Review of a minibinder against bacterial Immunity protein 70

Target, Immunity protein 70 (possibly a single domain of it): MVGLSASYFWFPVGTGNFLHAFFSTISYNLEPNGWGTKYPFLMKRLYSGNLENKFVPALLEEVKEIRNLLEAIPPSKVIWDIEDLSKQPPWGNDISPEITSLANYFANNRGEDLFELFKRAIQTAIDYDLDLKIKSL

Starting minibinder, 65 residues: SASREYLEDSLEFLLEFAEEEGDTELAALARRALEALQSGNMRGFERSLREFWDRAERNRRDERR

Modelled complex:
């Protein structure tokens, strides 16, 4: 189990593989020149586990742009693992008809949209002057 | 009071996680942290939450065996 953390605030994501699928899908579809070349605050700084508070506003702008661009990309373009393109999501193609693009493809086990979860974690870090982290349970 | 509500939501998730894992000691730490936060006992909150994460880390490492 992994999640986003800002001080004592916890924002649950899912399994490590699920979070990696989220990053893999973003990088494969939106970073033609390689991992973190277009979205370094998400794909490198936060991905490494810690993003200093001063960079959190830059991460917010990356996440907004990513979500907007993914709205135009069909769910069939999901990438479970960019390191092994033959891997498939555990549920295969059996997805809710309410999933209409990569922008709403990812939800945690409480049904929260992952982009909304990231937005809440980012806004909490901005509002309280906190670093943003990825942590494991 | 809004800050407390956000922290309470976080602690409620951690409690549910611990209960689903069947780890009664981990659940007790989450419950203790939540009760401390609700009563304004910030030292107890911080101590209990630190112990929660320390135990969760040990459990994660032991699962590698």
């Amino acid at each position: 189990m992994v999640g986003l953390s800002a001080s004592y605030f916890w924002f649950p994501v899912g399994t490590g593989n699920f979070l990696h699928a989220f990053f893999s899908t973003i990088s494969y579809n939106l970073e033609p020149n390689g991992w973190g070349t277009k979205y370094p605050f998400l794909m490198k700084r936060l991905y490494s586990g810690n993003l200093e508070n001063k960079f959190v506003p830059a991460l917010l702008e990356e996440v907004k742009e990513i979500r907007n661009l993914l709205e135009a990309i069909p769910p069939s373009k999901v990438i479970w693992d960019i390191e092994d393109l033959s891997k498939q999501p555990p549920w295969g193609n059996d997805i809710s008809p309410e999933i209409t693009s990569l922008a709403n493809y990812f939800a945690n086990n409480r049904g929260e949209d992952l982009f909304e979860l990231f937005k809440r974690a980012i806004q909490t870090a901005i509002d309280y002057d906190l670093d943003l982290k990825i942590k494991s349970l | 009071s809004a800050s407390r509500e956000y922290l309470e939501d976080s602690l409620e998730f951690l409690l549910e996680f611990a209960e689903e894992e069947g780890d009664t000691e981990l659940a007790a730490l989450a419950r203790r942290a939540l009760e401390a936060l609700q009563s304004g006992n910030m030292r107890g909150f911080e101590r209990s939450l630190r112990e929660f994460w320390d135990r969760a880390e040990r459990n994660r490492r032991d699962e590698r065996r």

The site lay mainly on the target's strands, which presented Met1, the stretch from Phe9 to Pro12, and Lys135, Ser136 and Leu137. Loops contributed Tyr8 and Arg110, and a helix contributed Tyr128. Every structure and binding outcome described here was computed, and none was measured.

The starting binder met this surface with two helices. From helix 1, Ser3 reached the target's Tyr128, Tyr6 and Leu7 lay against Phe9, and Ser10, Phe13 and Leu14 gathered around Trp10, while Glu16 paired with Arg110 and Phe17 touched Met1 and Leu137. From helix 3, Phe45, Glu46 and Leu49 met the target's Tyr8, and Trp53 and Arg60 covered Lys135 to Leu137. Each mutant was made from, and compared with, the best design up to that point, called the template.

Phe13Met, in helix 1, was expected to enhance affinity, and the mutant became the template. The phenylalanine had touched the target's Met1, Trp10, Pro12 and Arg110, whereas the methionine kept only Pro12 and Arg110. The contacts alone therefore did not explain the gain. A flexible, unbranched chain may have settled beside the proline and arginine more easily than a rigid ring.

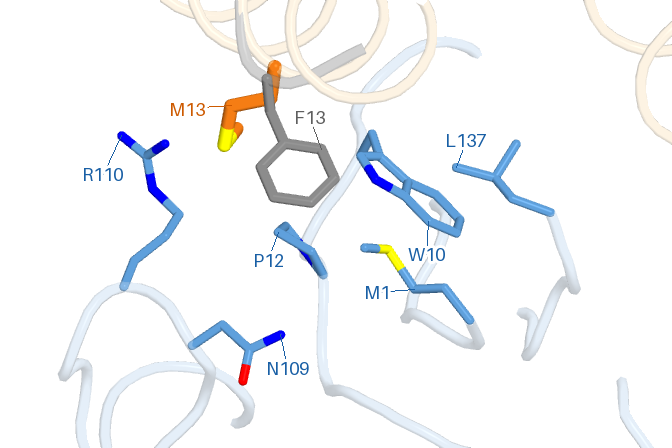
Phe13Met is shown with the old side chain in gray, the new one in orange and target residues in blue, including Met1, Trp10, Pro12 and Arg110. Throughout, dashed lines are the polar contacts of just the one model drawn; the text counts only contacts that most of the models share.

Leu49Lys, in helix 3, was strongly disfavored by the calculation and was dropped. The leucine had rested against the target's Tyr8, and with lysine the binder could no longer be placed reliably. A likely reason was the cost of bringing a charged amine into a nonpolar contact and partly stripping it of water.

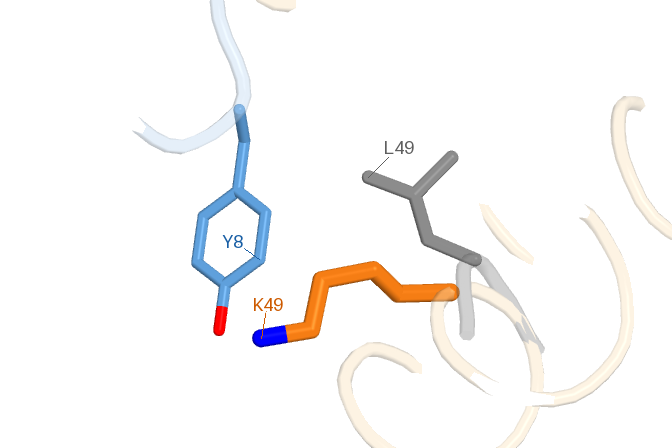
Leu49Lys is overlaid on the template's pose beside the target's Tyr8.

Phe17Val in helix 1 and Trp53Leu in helix 3, made together, were expected to reduce affinity greatly, so neither was kept. In the template, Phe17 touched the target's Met1 and Leu137, and Trp53 spanned Trp10, Lys135 and Leu137. The mutant gave no dependable model of the complex. Both replacements were hydrophobic but smaller, which may have left the area around Leu137 poorly covered, although the loss could not be divided between them.

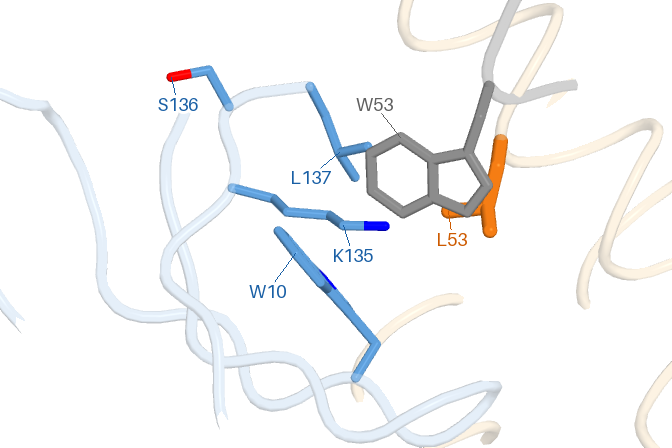
Trp53Leu is shown with the target's Trp10, Lys135, Ser136 and Leu137.

The calculation strongly disfavored the pairing of Leu7Tyr in helix 1 with Leu49Pro in helix 3, and the template stood. Both leucines had contacted the target's Tyr8, with Leu7 also reaching Phe9, and without them the binding mode became uncertain. Proline lacks the backbone amide hydrogen that a helix uses, and tyrosine needs more room than leucine. Either a distorted helix or crowding could have been responsible.

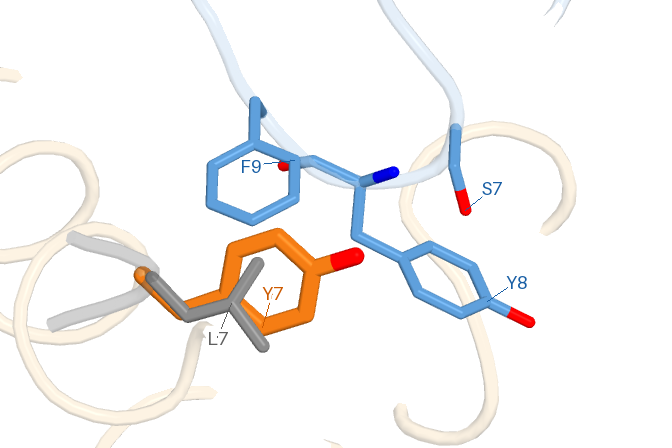
Leu7Tyr is laid onto the template's pose near the target's Ser7, Tyr8 and Phe9.

A mutant carrying Leu14Tyr in helix 1 and Asp62Arg in helix 3 was favored by the calculation, and both mutations were carried forward. Tyr14 preserved the leucine's packing against the target's Trp10 and Leu137 and added a hydrogen bond to the backbone of Tyr8. Nearby, the binder's Trp53 gained contact with Tyr8, while its Glu46 drew away from Tyr8 and its Phe52 from Leu137. Residue 62 made no lasting contact with the target in either form. The new hydrogen bond was the more plausible source of the gain, but this mutant did not separate it from the charge reversal.

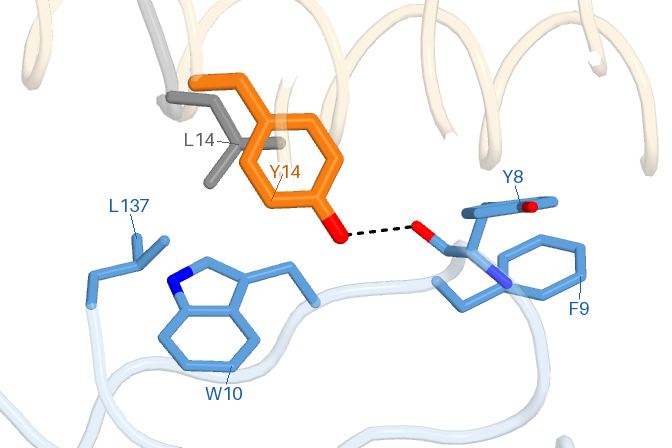
Leu14Tyr is shown among the target's Tyr8, Phe9, Trp10 and Leu137.

Glu46Pro was expected to reduce affinity sharply and was set aside. By then this helix 3 glutamate only grazed the target's Tyr8, yet the mutant had no trustworthy docked position. So faint a contact hardly accounted for the result. More probably, proline disturbed the helix that held the binder's Phe45 and Leu49 against the target.

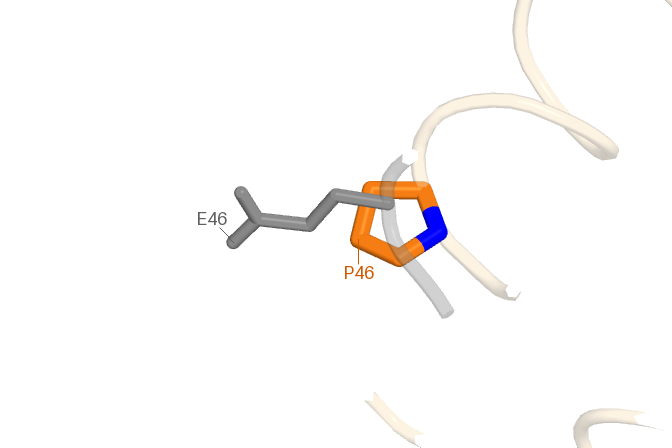
Glu46Pro is shown with no target residue close enough to be drawn.

Ser10Asp, in helix 1, was heavily disfavored by the calculation, leaving the template unchanged. The serine had nestled against the target's Phe9 and Trp10 and formed a hydrogen bond to the Trp10 backbone. With aspartate, no convincing complex emerged. Aspartate is larger, carries a charge and normally cannot donate a hydrogen bond from its side chain, all of which probably suited this close approach poorly.

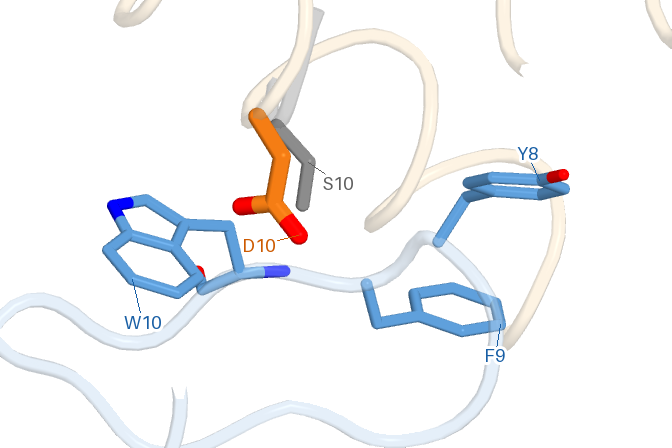
Ser10Asp is superimposed on the template's pose with the target's Tyr8, Phe9 and Trp10.

Together, the helix 1 mutations Leu7Ala and Tyr14Phe were expected to reduce affinity by a wide margin, and they were not retained. Alanine scarcely reached the target's Tyr8 and Phe9, where leucine had packed. Phe14 still lay against Trp10 and Leu137 but had no hydrogen bond to the Tyr8 backbone. The binder also lost the salt bridge from Glu16 to Arg110 and the contact from Trp53 to Tyr8, though its Glu46 gained a hydrogen bond to Tyr8 and its Phe52 returned to Leu137. Each mutation removed an interaction, so this pair could not show which mattered more.

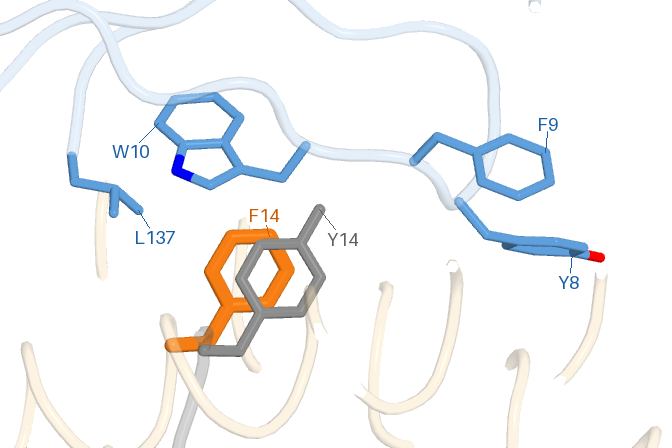
Tyr14Phe, from the double mutant, is shown with the target's Tyr8, Phe9, Trp10 and Leu137.

The calculation strongly disfavored Leu49Tyr, and leucine stayed in helix 3. In place of a defined contact with the target's Tyr8, the prediction gave no settled arrangement of the two proteins. Aromatic rings can pack well together, but this space seemed to suit a slimmer nonpolar chain better than a broad ring with a polar tip.

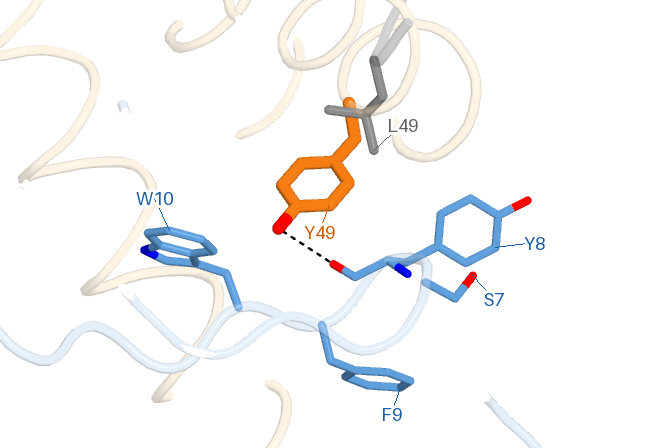
Leu49Tyr is shown near the target's Ser7, Tyr8, Phe9 and Trp10.

With Ser10Gly, affinity was expected to fall steeply, and the mutant was discarded. The serine's packing against the target's Phe9 and Trp10 and its hydrogen bond to the Trp10 backbone gave way to an unreliable pose. Glycine has no hydroxyl and also tends to loosen helices. Taken with the aspartate result, this suggested that the position needed a small, neutral hydrogen-bonding group, and that smallness alone was not enough.

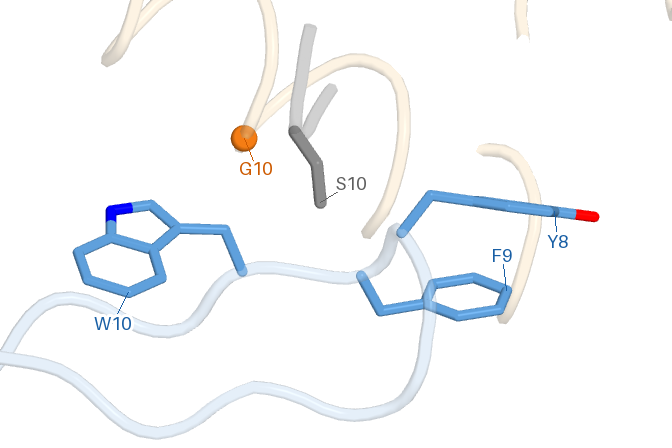
Ser10Gly is shown beside the target's Tyr8, Phe9 and Trp10.

Arg60Phe, toward the end of helix 3, was strongly disfavored by the calculation and went no further. The arginine had lain along the target's Ser136 and Leu137, but the mutant could not be docked with any certainty. Arginine offers a flexible hydrocarbon stem and a water-compatible tip, which may have matched this partly polar end of the site better than a rigid nonpolar ring.

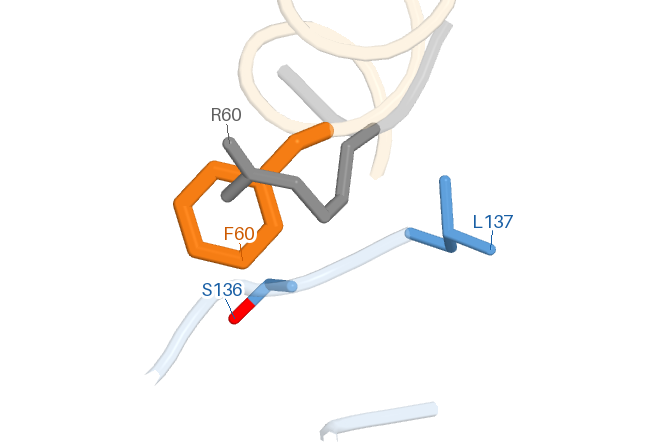
Arg60Phe is overlaid on the template's pose next to the target's Ser136 and Leu137.

At the same position, Arg60Thr was expected to reduce affinity greatly, so arginine remained. The complex could still be modelled, but threonine only brushed the target's Ser136 and Leu137, and the binder's Trp53 lost its contact with Tyr8. The short side chain apparently lacked the reach, and its branching may also have weakened the helix.

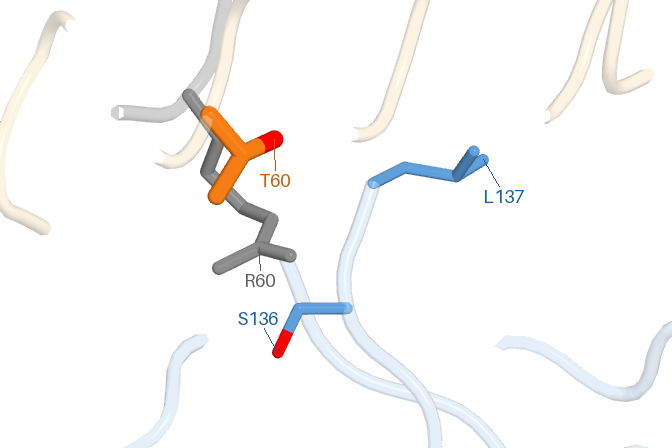
Arg60Thr is shown with the target's Ser136 and Leu137.

Tyr14Phe on its own was heavily disfavored by the calculation, and the template kept its tyrosine. The ring still packed against the target's Trp10 and Leu137, but the hydrogen bond to the Tyr8 backbone disappeared, as did contacts from the binder's Ser10 to Phe9 and Trp53 to Tyr8. A new salt bridge from the binder's Asp9 to Arg110 did not compensate, nor did packing of its Glu46 against Tyr8 and Phe52 against Leu137. Because only a hydroxyl had been removed, the result pointed to that group as an anchor for helix 1. It also meant that the earlier double mutant said little about Leu7Ala.

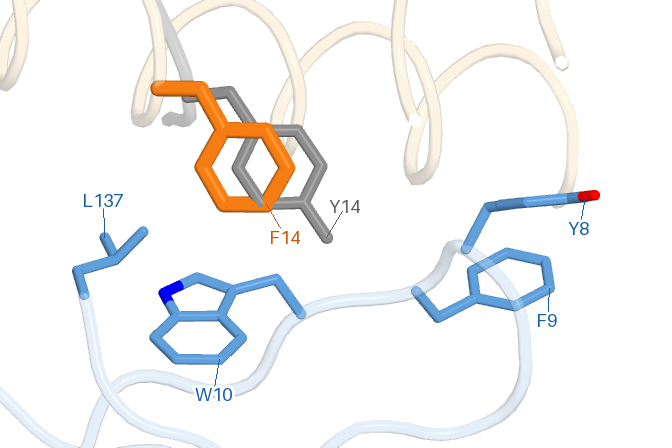
Tyr14Phe is shown among the target's Tyr8, Phe9, Trp10 and Leu137.

Combining Glu16Trp and Phe17Leu, neighbors in helix 1, was expected to reduce affinity severely, and both were rejected. Glu16 had formed the salt bridge with the target's Arg110, and Phe17 had leaned on Leu137. The mutant's position on the target was unresolved. Losing the charge pair, adding a bulky indole or shrinking residue 17 could each have contributed.

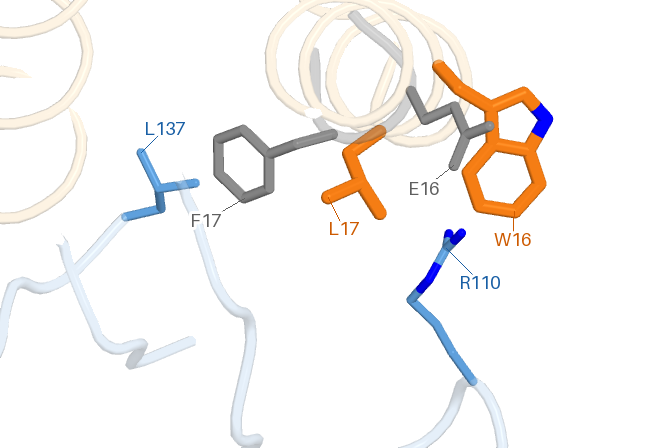
Glu16Trp and Phe17Leu are laid onto the template's pose with the target's Arg110 and Leu137.

Tyr6Met, early in helix 1, was expected to enhance affinity greatly and passed into the template. Tyrosine had contacted only the target's Phe9, whereas methionine kept that contact and extended to Phe11 and Thr124. Its narrow, flexible chain probably fitted a largely nonpolar recess between the target's strand and helix that the ring could not enter.

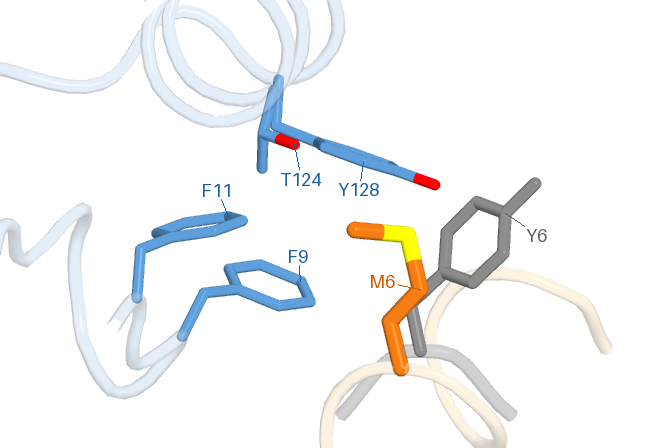
Tyr6Met is shown with the target's Phe9, Phe11, Thr124 and Tyr128.

Tested alone, Phe17Val was strongly disfavored by the calculation and was not adopted. Phenylalanine had covered the target's Leu137, and with valine the model found no reliable way to seat the binder. Valine is shorter and a poorer helix former, so it may have lost both reach and local order. This mutation might have sufficed to spoil the earlier pairing with Trp53Leu, whose own effect remained unknown.

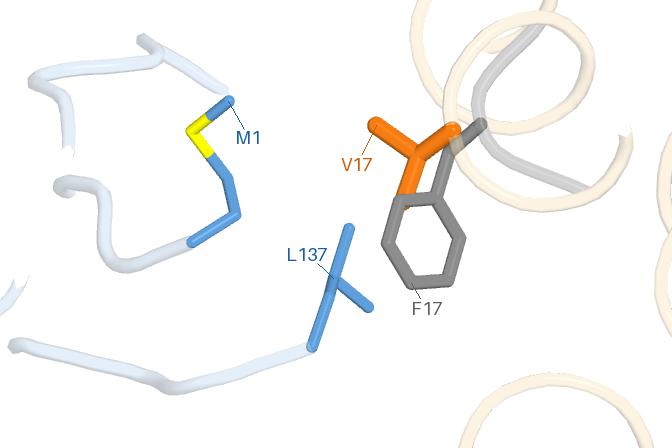
Phe17Val is shown near the target's Met1 and Leu137.

The calculation favored Leu49Met, and this mutant became the template. Methionine packed against the target's Tyr8 just as leucine had, so no new partner explained the gain. Given the results with lysine and tyrosine, the position appeared to prefer an uncharged, nonaromatic chain, with methionine perhaps conforming more closely to the target's ring.

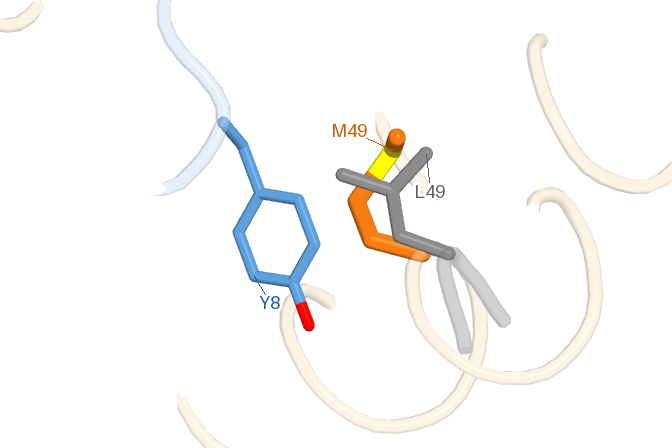
Leu49Met is shown against the target's Tyr8.

The best design overall carried Tyr6Met, Phe13Met, Leu14Tyr, Leu49Met and Asp62Arg. Its interface was predicted with confidence, and its affinity was expected to be far higher than that of the starting binder. In its model, Met6 touched the target's Phe9 and Thr124 but no longer Phe11, Met13 reached Trp10 as well as Pro12 and Arg110, and Arg60 formed a hydrogen bond to the Ser136 backbone.

Final sequence: SASREMLEDSLEMYLEFAEEEGDTELAALARRALEALQSGNMRGFERSMREFWDRAERNRRRERR

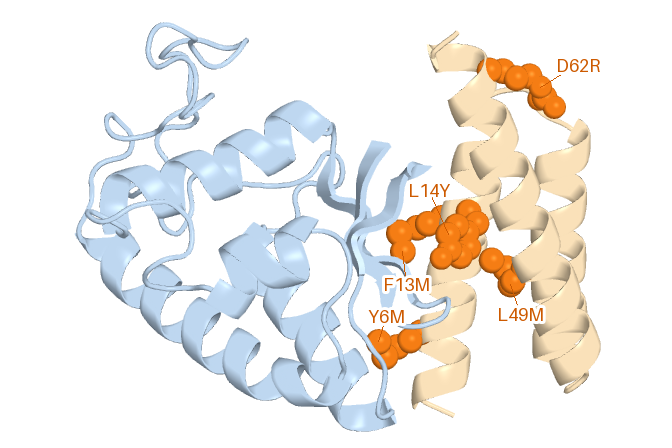
The whole final complex is shown with the target in pale blue, the binder in pale orange and the side chains that differ from the start as orange spheres.

Overall, the predictions favored a binder that covered the target's Tyr8, Phe9, Trp10 and Leu137 with nonpolar side chains while hydrogen bonding to the adjacent backbone. On the binder, the clearest preferences were a small hydroxyl-bearing serine at 10, tyrosine with its hydroxyl at 14, a large phenylalanine at 17 and a long, polar-tipped arginine at 60. Flexible methionine was preferred at 13, at 49 and above all at 6. Leu7, Trp53 and the salt bridge from Glu16 to the target's Arg110 also carried the modelled interface, though none was tested alone. The predictions argued against proline within helix 3, aspartate or glycine at 10, a positive charge or a bulky ring at 49, a shortened side chain at 17 or 60, and a nonpolar ring at 60.